User: The target is an HK97 gp10 family phage protein from Archangiaceae.

Target sequence: MPPRRNSRIRVKMKVDVRPLRLLRDNAQQVLRALDHPLRDAARLILDISLFFVPRGGAPGDPLNLADTAFLDGPFFNPERKSSTWTCGYAHPAAGAIHQGFHWGDALKPPPDFLRRATKGISRQLKKGVGTVLMQEIAKLTS

Starting nanobody, numbered sequentially along the chain: QVQLQESGGGLVQAGGSLRLSCAASGSIGRIDFMGWYRQAPGKQREFVAISATGNNYYAGSVKGRFTISRDNAKNTVYLQMNSLEPEDTAVYYCNVFQGLTRYWGQGTQVTVSA

The predicted pose of the binder on its target:
């Protein structure tokens, strides 16, 4: 579990099955079917964010920003009938680096690198969740 | 099921080029993401490049040297690897997502000699 005082940026992927009664009434089965797909999607966001994340740090620094990448989940909420996977970076400077810096003439990391990775694939991720939900509906109605 | 067939690996001298291909077949539906990971001996598998609709993304270590491209009609992804370095030596794995289902190829060896 990344330390909260060192974790400065994260993205959550949450699925809430309350809006449709058939899914809500079978939430455990539906959310279980989504578990590995959501984990793989969260890993993909992290991998793409490496396109943007700086490769700084002194040689041997155990807290290089890229090395603080984390993936947490699933977090089930039985009352809200939801499942969440979280990914991000837990470096003390992650928030500042994520906002971007100017360093003389040197290139700077692009700002919002985790959000930009998420935005770049978010529509496809949303469609993929919908596909799994439709497959689960088909199972429950056959 | 999506089946993945990789090709194009081999031995090349430093400074040389290779082009990897990965064709997806089987249950033909929309393939949302196609890309490449690699694993060097004793290391974890690492992201190399991925092609999503409208955008391509690269690991920083290959940016500017490798180019990913995609032929949607053939469900095939390519990785053009230029200016190869010994550090690029690895087994390269094709990776695709159909919806949220992730598929891996069996890998193709790339060896870059000094």

All structures and binding outcomes here come from computation, not from measurement.

In the first trial, what does L100S in the nanobody's CDR3 do?

Reply: It is predicted to diminish binding sharply. L100 rests against the target's P37, L125, G128 and V129, whereas the serine variant cannot be placed reliably. A small polar side chain probably cannot cover this nonpolar patch. The starting design remains the template.

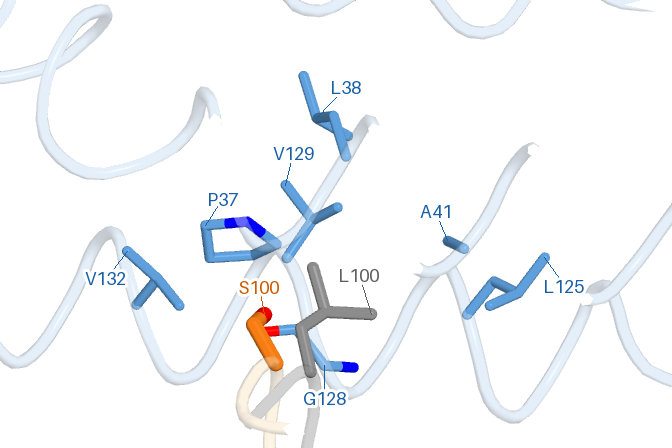
L100S laid onto the earlier pose, with the old side chain gray, the new one orange and target residues, including P37, L125, G128 and V129, blue. Throughout, dashed lines are the polar contacts of just the one model drawn; the text goes by what most predictions agree on, which may be fewer bonds.

User: What about Y58W in CDR2?

Reply: The modelled interaction gets stronger. Both tyrosine and tryptophan lie against the target's F51, so the gain may come from a broader ring covering the same partner. This variant becomes the template.

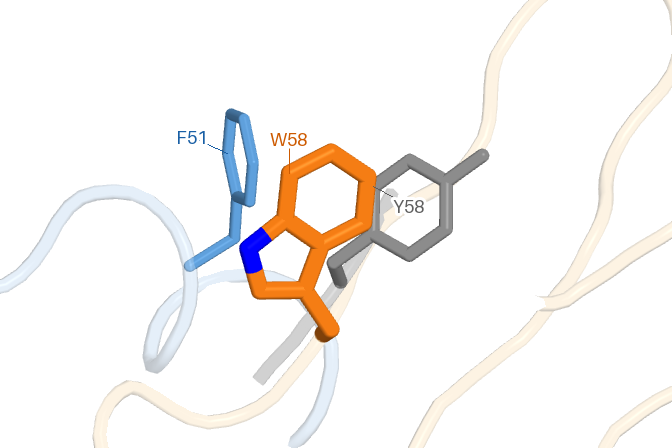
Y58W beside the target's F51.

User: And the same swap next door, Y57W?

Reply: Predicted binding diminishes, so the swap is dropped. Y57 touches the target's I48, F51 and F52, but tryptophan holds no consistent contact, and the binder's W58 loses F51 too. Tyrosine's shape seems to suit this spot better.

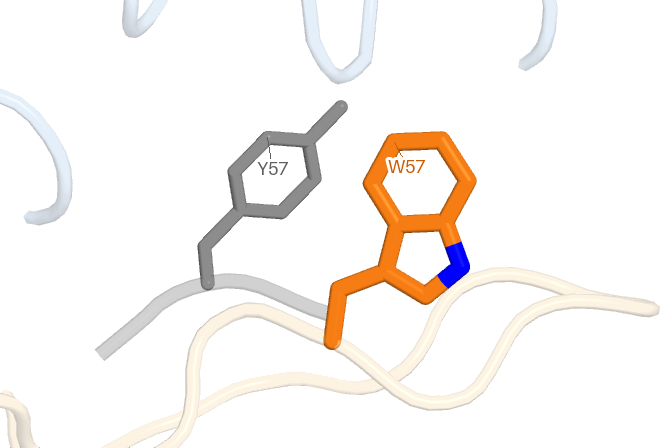
Y57W with the old binder laid onto the new pose and no target residue near enough to draw.

User: How does G99I in CDR3 fare?

Reply: It is predicted to boost binding. Glycine makes no lasting contact, while isoleucine reaches the target's T131, and the binder's F97 gains the target's A41. The added nonpolar surface plausibly extends the interface and settles the loop. The template now carries Y58W and G99I.

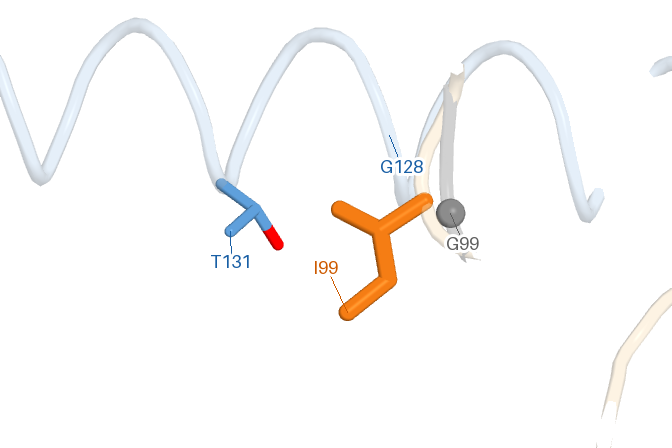
G99I near the target's G128 and T131.

User: What happens with Y57Q?

Reply: The modelled interaction weakens. Glutamine gives up tyrosine's hold on the target's I48, F51 and F52. The binder's W58 picks up I48, F52 and G120, but apparently cannot make up the loss. Y57 stays.

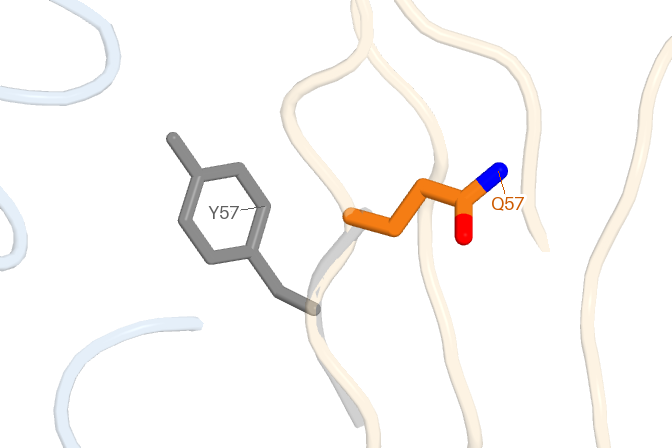
Y57Q with the old binder laid onto the new pose and no target residue within drawing range.

User: What does F33Y do in CDR1?

Reply: It is expected to diminish binding, so the template keeps F33. Phenylalanine sits against the target's L44, I121 and Q124. Tyrosine trades I121 for I48 and hydrogen-bonds to the backbone of G120. That bond may not repay the cost of burying a hydroxyl and leaving I121.

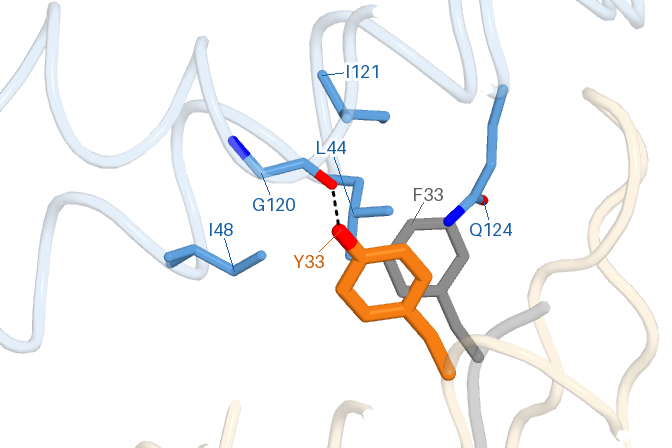
F33Y among the target's L44, I48, G120, I121 and Q124.

User: And F97S in CDR3?

Reply: The modelled interaction gets much weaker. F97 spans the target's D40, A41 and L44, and with serine there is no trustworthy pose. The ring looks like an anchor on this helix, and it is retained.

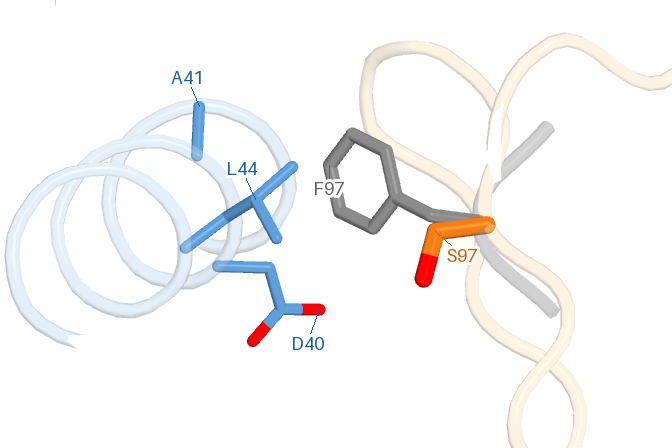
F97S laid onto the earlier pose, beside the target's D40, A41 and L44.

User: How about I50F in CDR2?

Reply: Predicted binding falls steeply, and the swap is discarded. In the template, I50 touches the target's I48, while phenylalanine meets L44 instead. The ring may be too bulky here, though that exchange alone does not explain so large a drop.

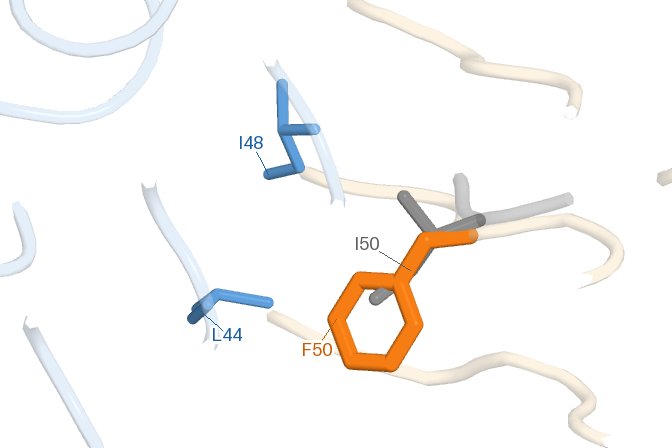
I50F with the target's L44 and I48.

User: What comes of I99F?

Reply: The modelled interaction is essentially unchanged. Phenylalanine touches the target's T131 just as isoleucine does, although the binder's F97 loses A41. Either hydrophobic shape seems acceptable, and the template keeps I99.

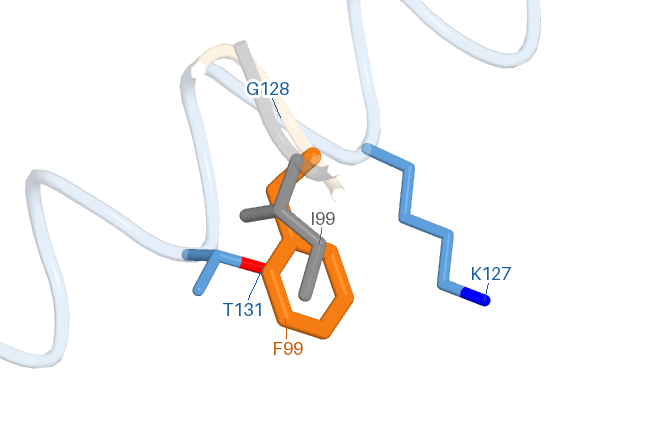
I99F near the target's K127, G128 and T131.

User: What does Y57T do?

Reply: This swap is predicted to diminish binding and is set aside. Threonine loses the target's I48, F51 and F52, even though the binder's W58 gains I48 and F52 and its F47 gains F51. Tryptophan, glutamine and threonine all lose these contacts at position 57, suggesting a specific fit for tyrosine.

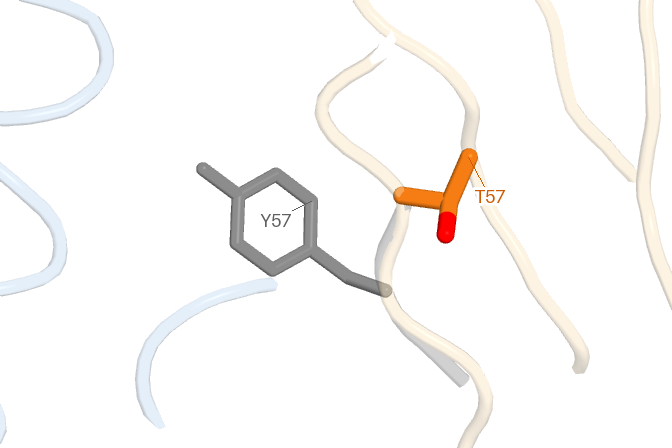
Y57T with the old binder laid onto the new pose and no target residue close enough to show.

User: And I99K?

Reply: The modelled interaction becomes far weaker, so I99 stays. Isoleucine lies against the target's T131, whereas lysine only grazes G128 and T131. Since even glycine is tolerated here, lost contact is unlikely to be the whole cause. A positive charge near the target's K127 may be unfavorable.

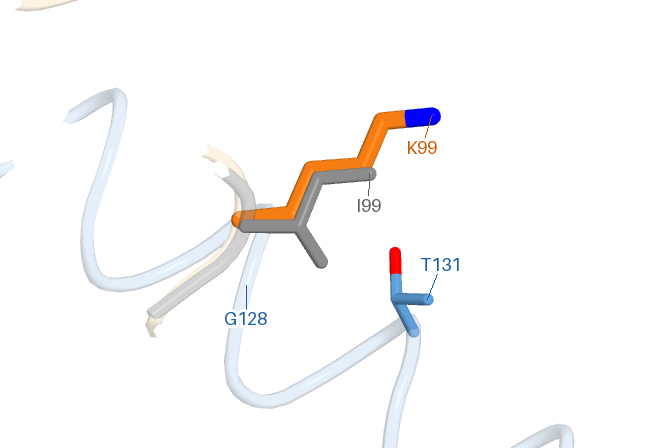
I99K beside the target's G128 and T131.

User: How does L100N turn out?

Reply: It is predicted to diminish binding severely and is not kept. Leucine covers the target's P37, G128 and V129, but the asparagine variant finds no dependable placement. Asparagine is close to leucine in size, which points to polarity as a problem, as with serine.

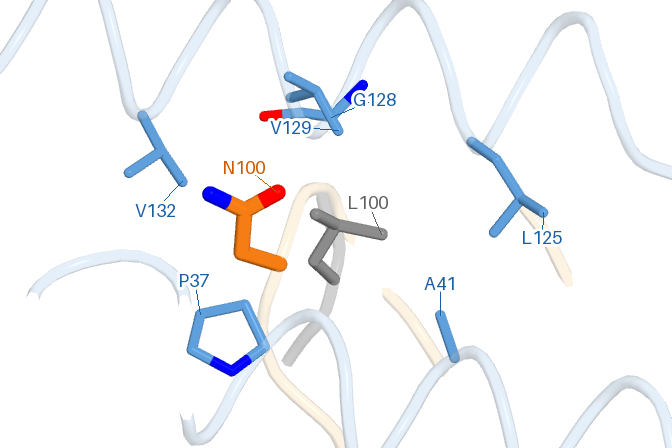
L100N laid onto the earlier pose, near target residues including P37, L125, G128 and V129.

User: What about W58I?

Reply: The modelled interaction gets weaker. Tryptophan leans on the target's F51, which isoleucine merely brushes. Being hydrophobic is apparently not enough, and a broad aromatic face seems to matter. W58 remains.

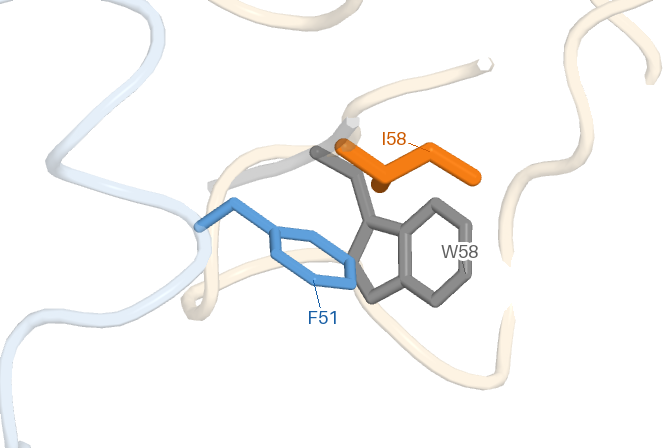
W58I next to the target's F51.

User: What is the effect of R102F in CDR3?

Reply: Predicted binding holds about level. The template's R102 forms a salt bridge with the target's D47, while phenylalanine lies along D40, R43 and L44. Either the new contacts offset the lost bridge or the bridge contributes little. The template is unchanged.

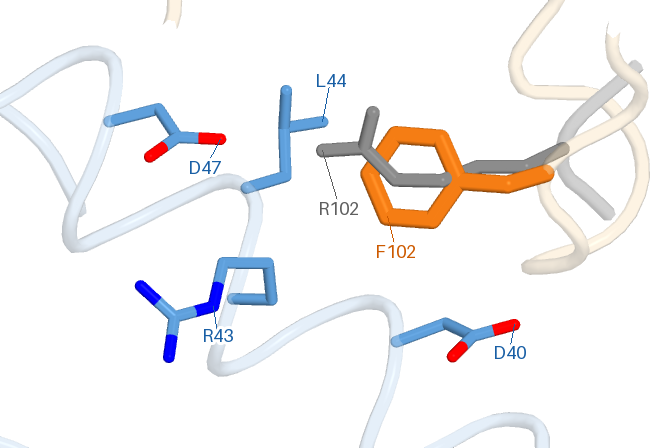
R102F with the target's D40, R43, L44 and D47.

User: And R102N?

Reply: The modelled interaction strengthens, and the swap joins the template. Asparagine gives up the salt bridge to the target's D47 and only skims D40, so the contacts do not explain the gain. Possibly a short, neutral side chain is easier to accommodate near the target's R43 than arginine or phenylalanine.

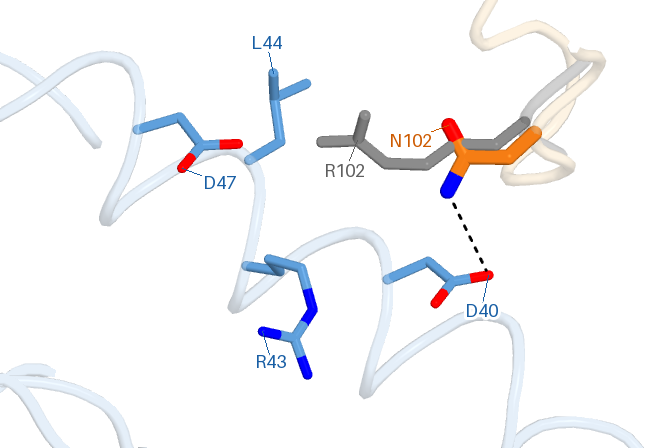
R102N with the target's D40, R43, L44 and D47.

User: What does L100G do?

Reply: It is predicted to diminish binding, so L100 stays. Leucine's contacts with the target's P37, G128 and V129 vanish, and the pose shifts, with glycine making a backbone-to-backbone hydrogen bond to Q124.

The binder's D32 loses its salt bridge to K127 and now hydrogen-bonds to Q124 instead of resting against it. Its F33 gains I48 and G120, and its I99 leaves T131. This rearrangement may be why the penalty is milder than with serine or asparagine.

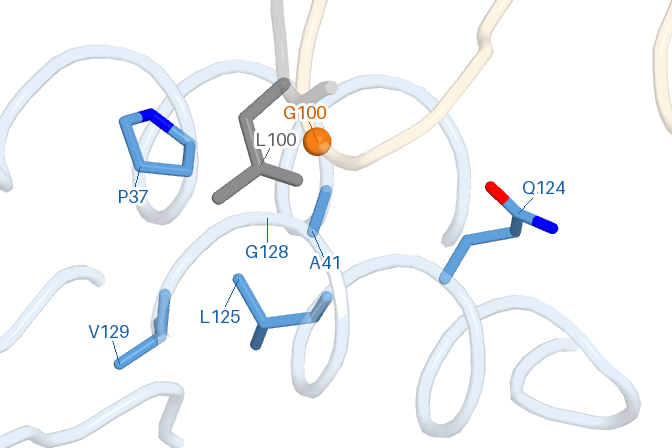
L100G among target residues including P37, Q124, G128 and V129.

User: How does T53I in CDR2 fare?

Reply: It makes no real difference to the modelled interaction. Threonine lightly touches the target's R123 and Q124, and isoleucine just grazes Q124. The position seems peripheral, and T53 stays.

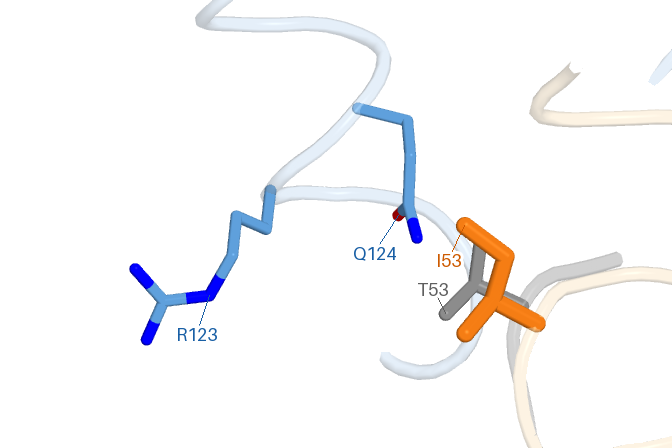
T53I near the target's R123 and Q124.

User: Which design comes out best overall?

Reply: The one carrying Y58W, G99I and R102N. Its modelled interaction is much stronger than the starting design's, and its interface is predicted with confidence.

Final sequence: QVQLQESGGGLVQAGGSLRLSCAASGSIGRIDFMGWYRQAPGKQREFVAISATGNNYWAGSVKGRFTISRDNAKNTVYLQMNSLEPEDTAVYYCNVFQILTNYWGQGTQVTVSA

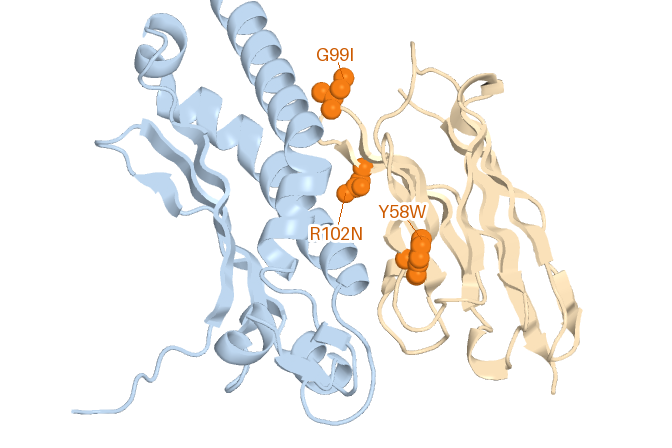
The whole final complex, with the target pale blue, the binder pale orange and the side chains that differ from the start as orange spheres.

User: What does this target want from a binder?

Reply: The predictions favor well-fitted hydrophobic side chains against its helices. In CDR3, that means leucine at 100 for the target's P37, G128 and V129, and phenylalanine at 97 for D40, A41 and L44. Isoleucine or phenylalanine at 99 reaches T131. At 102, asparagine is preferred to arginine or phenylalanine.

In CDR2, they favor tyrosine at 57 for the target's I48, F51 and F52, tryptophan at 58 for F51, and isoleucine at 50 for I48. In CDR1, phenylalanine at 33 suits L44, I121 and Q124.

The binder's D32 also forms a salt bridge with the target's K127, while framework Y37 and F47 meet D47, Y37 through a hydrogen bond. No trial swaps these, so their importance is untested.

The predictions weigh most heavily against serine at 97, serine or asparagine at 100, lysine at 99 and phenylalanine at 50. They also disfavor glycine at 100, tyrosine at 33, isoleucine at 58 and every replacement tried for Y57. An extra hydrogen bond or salt bridge does not by itself make predicted binding stronger.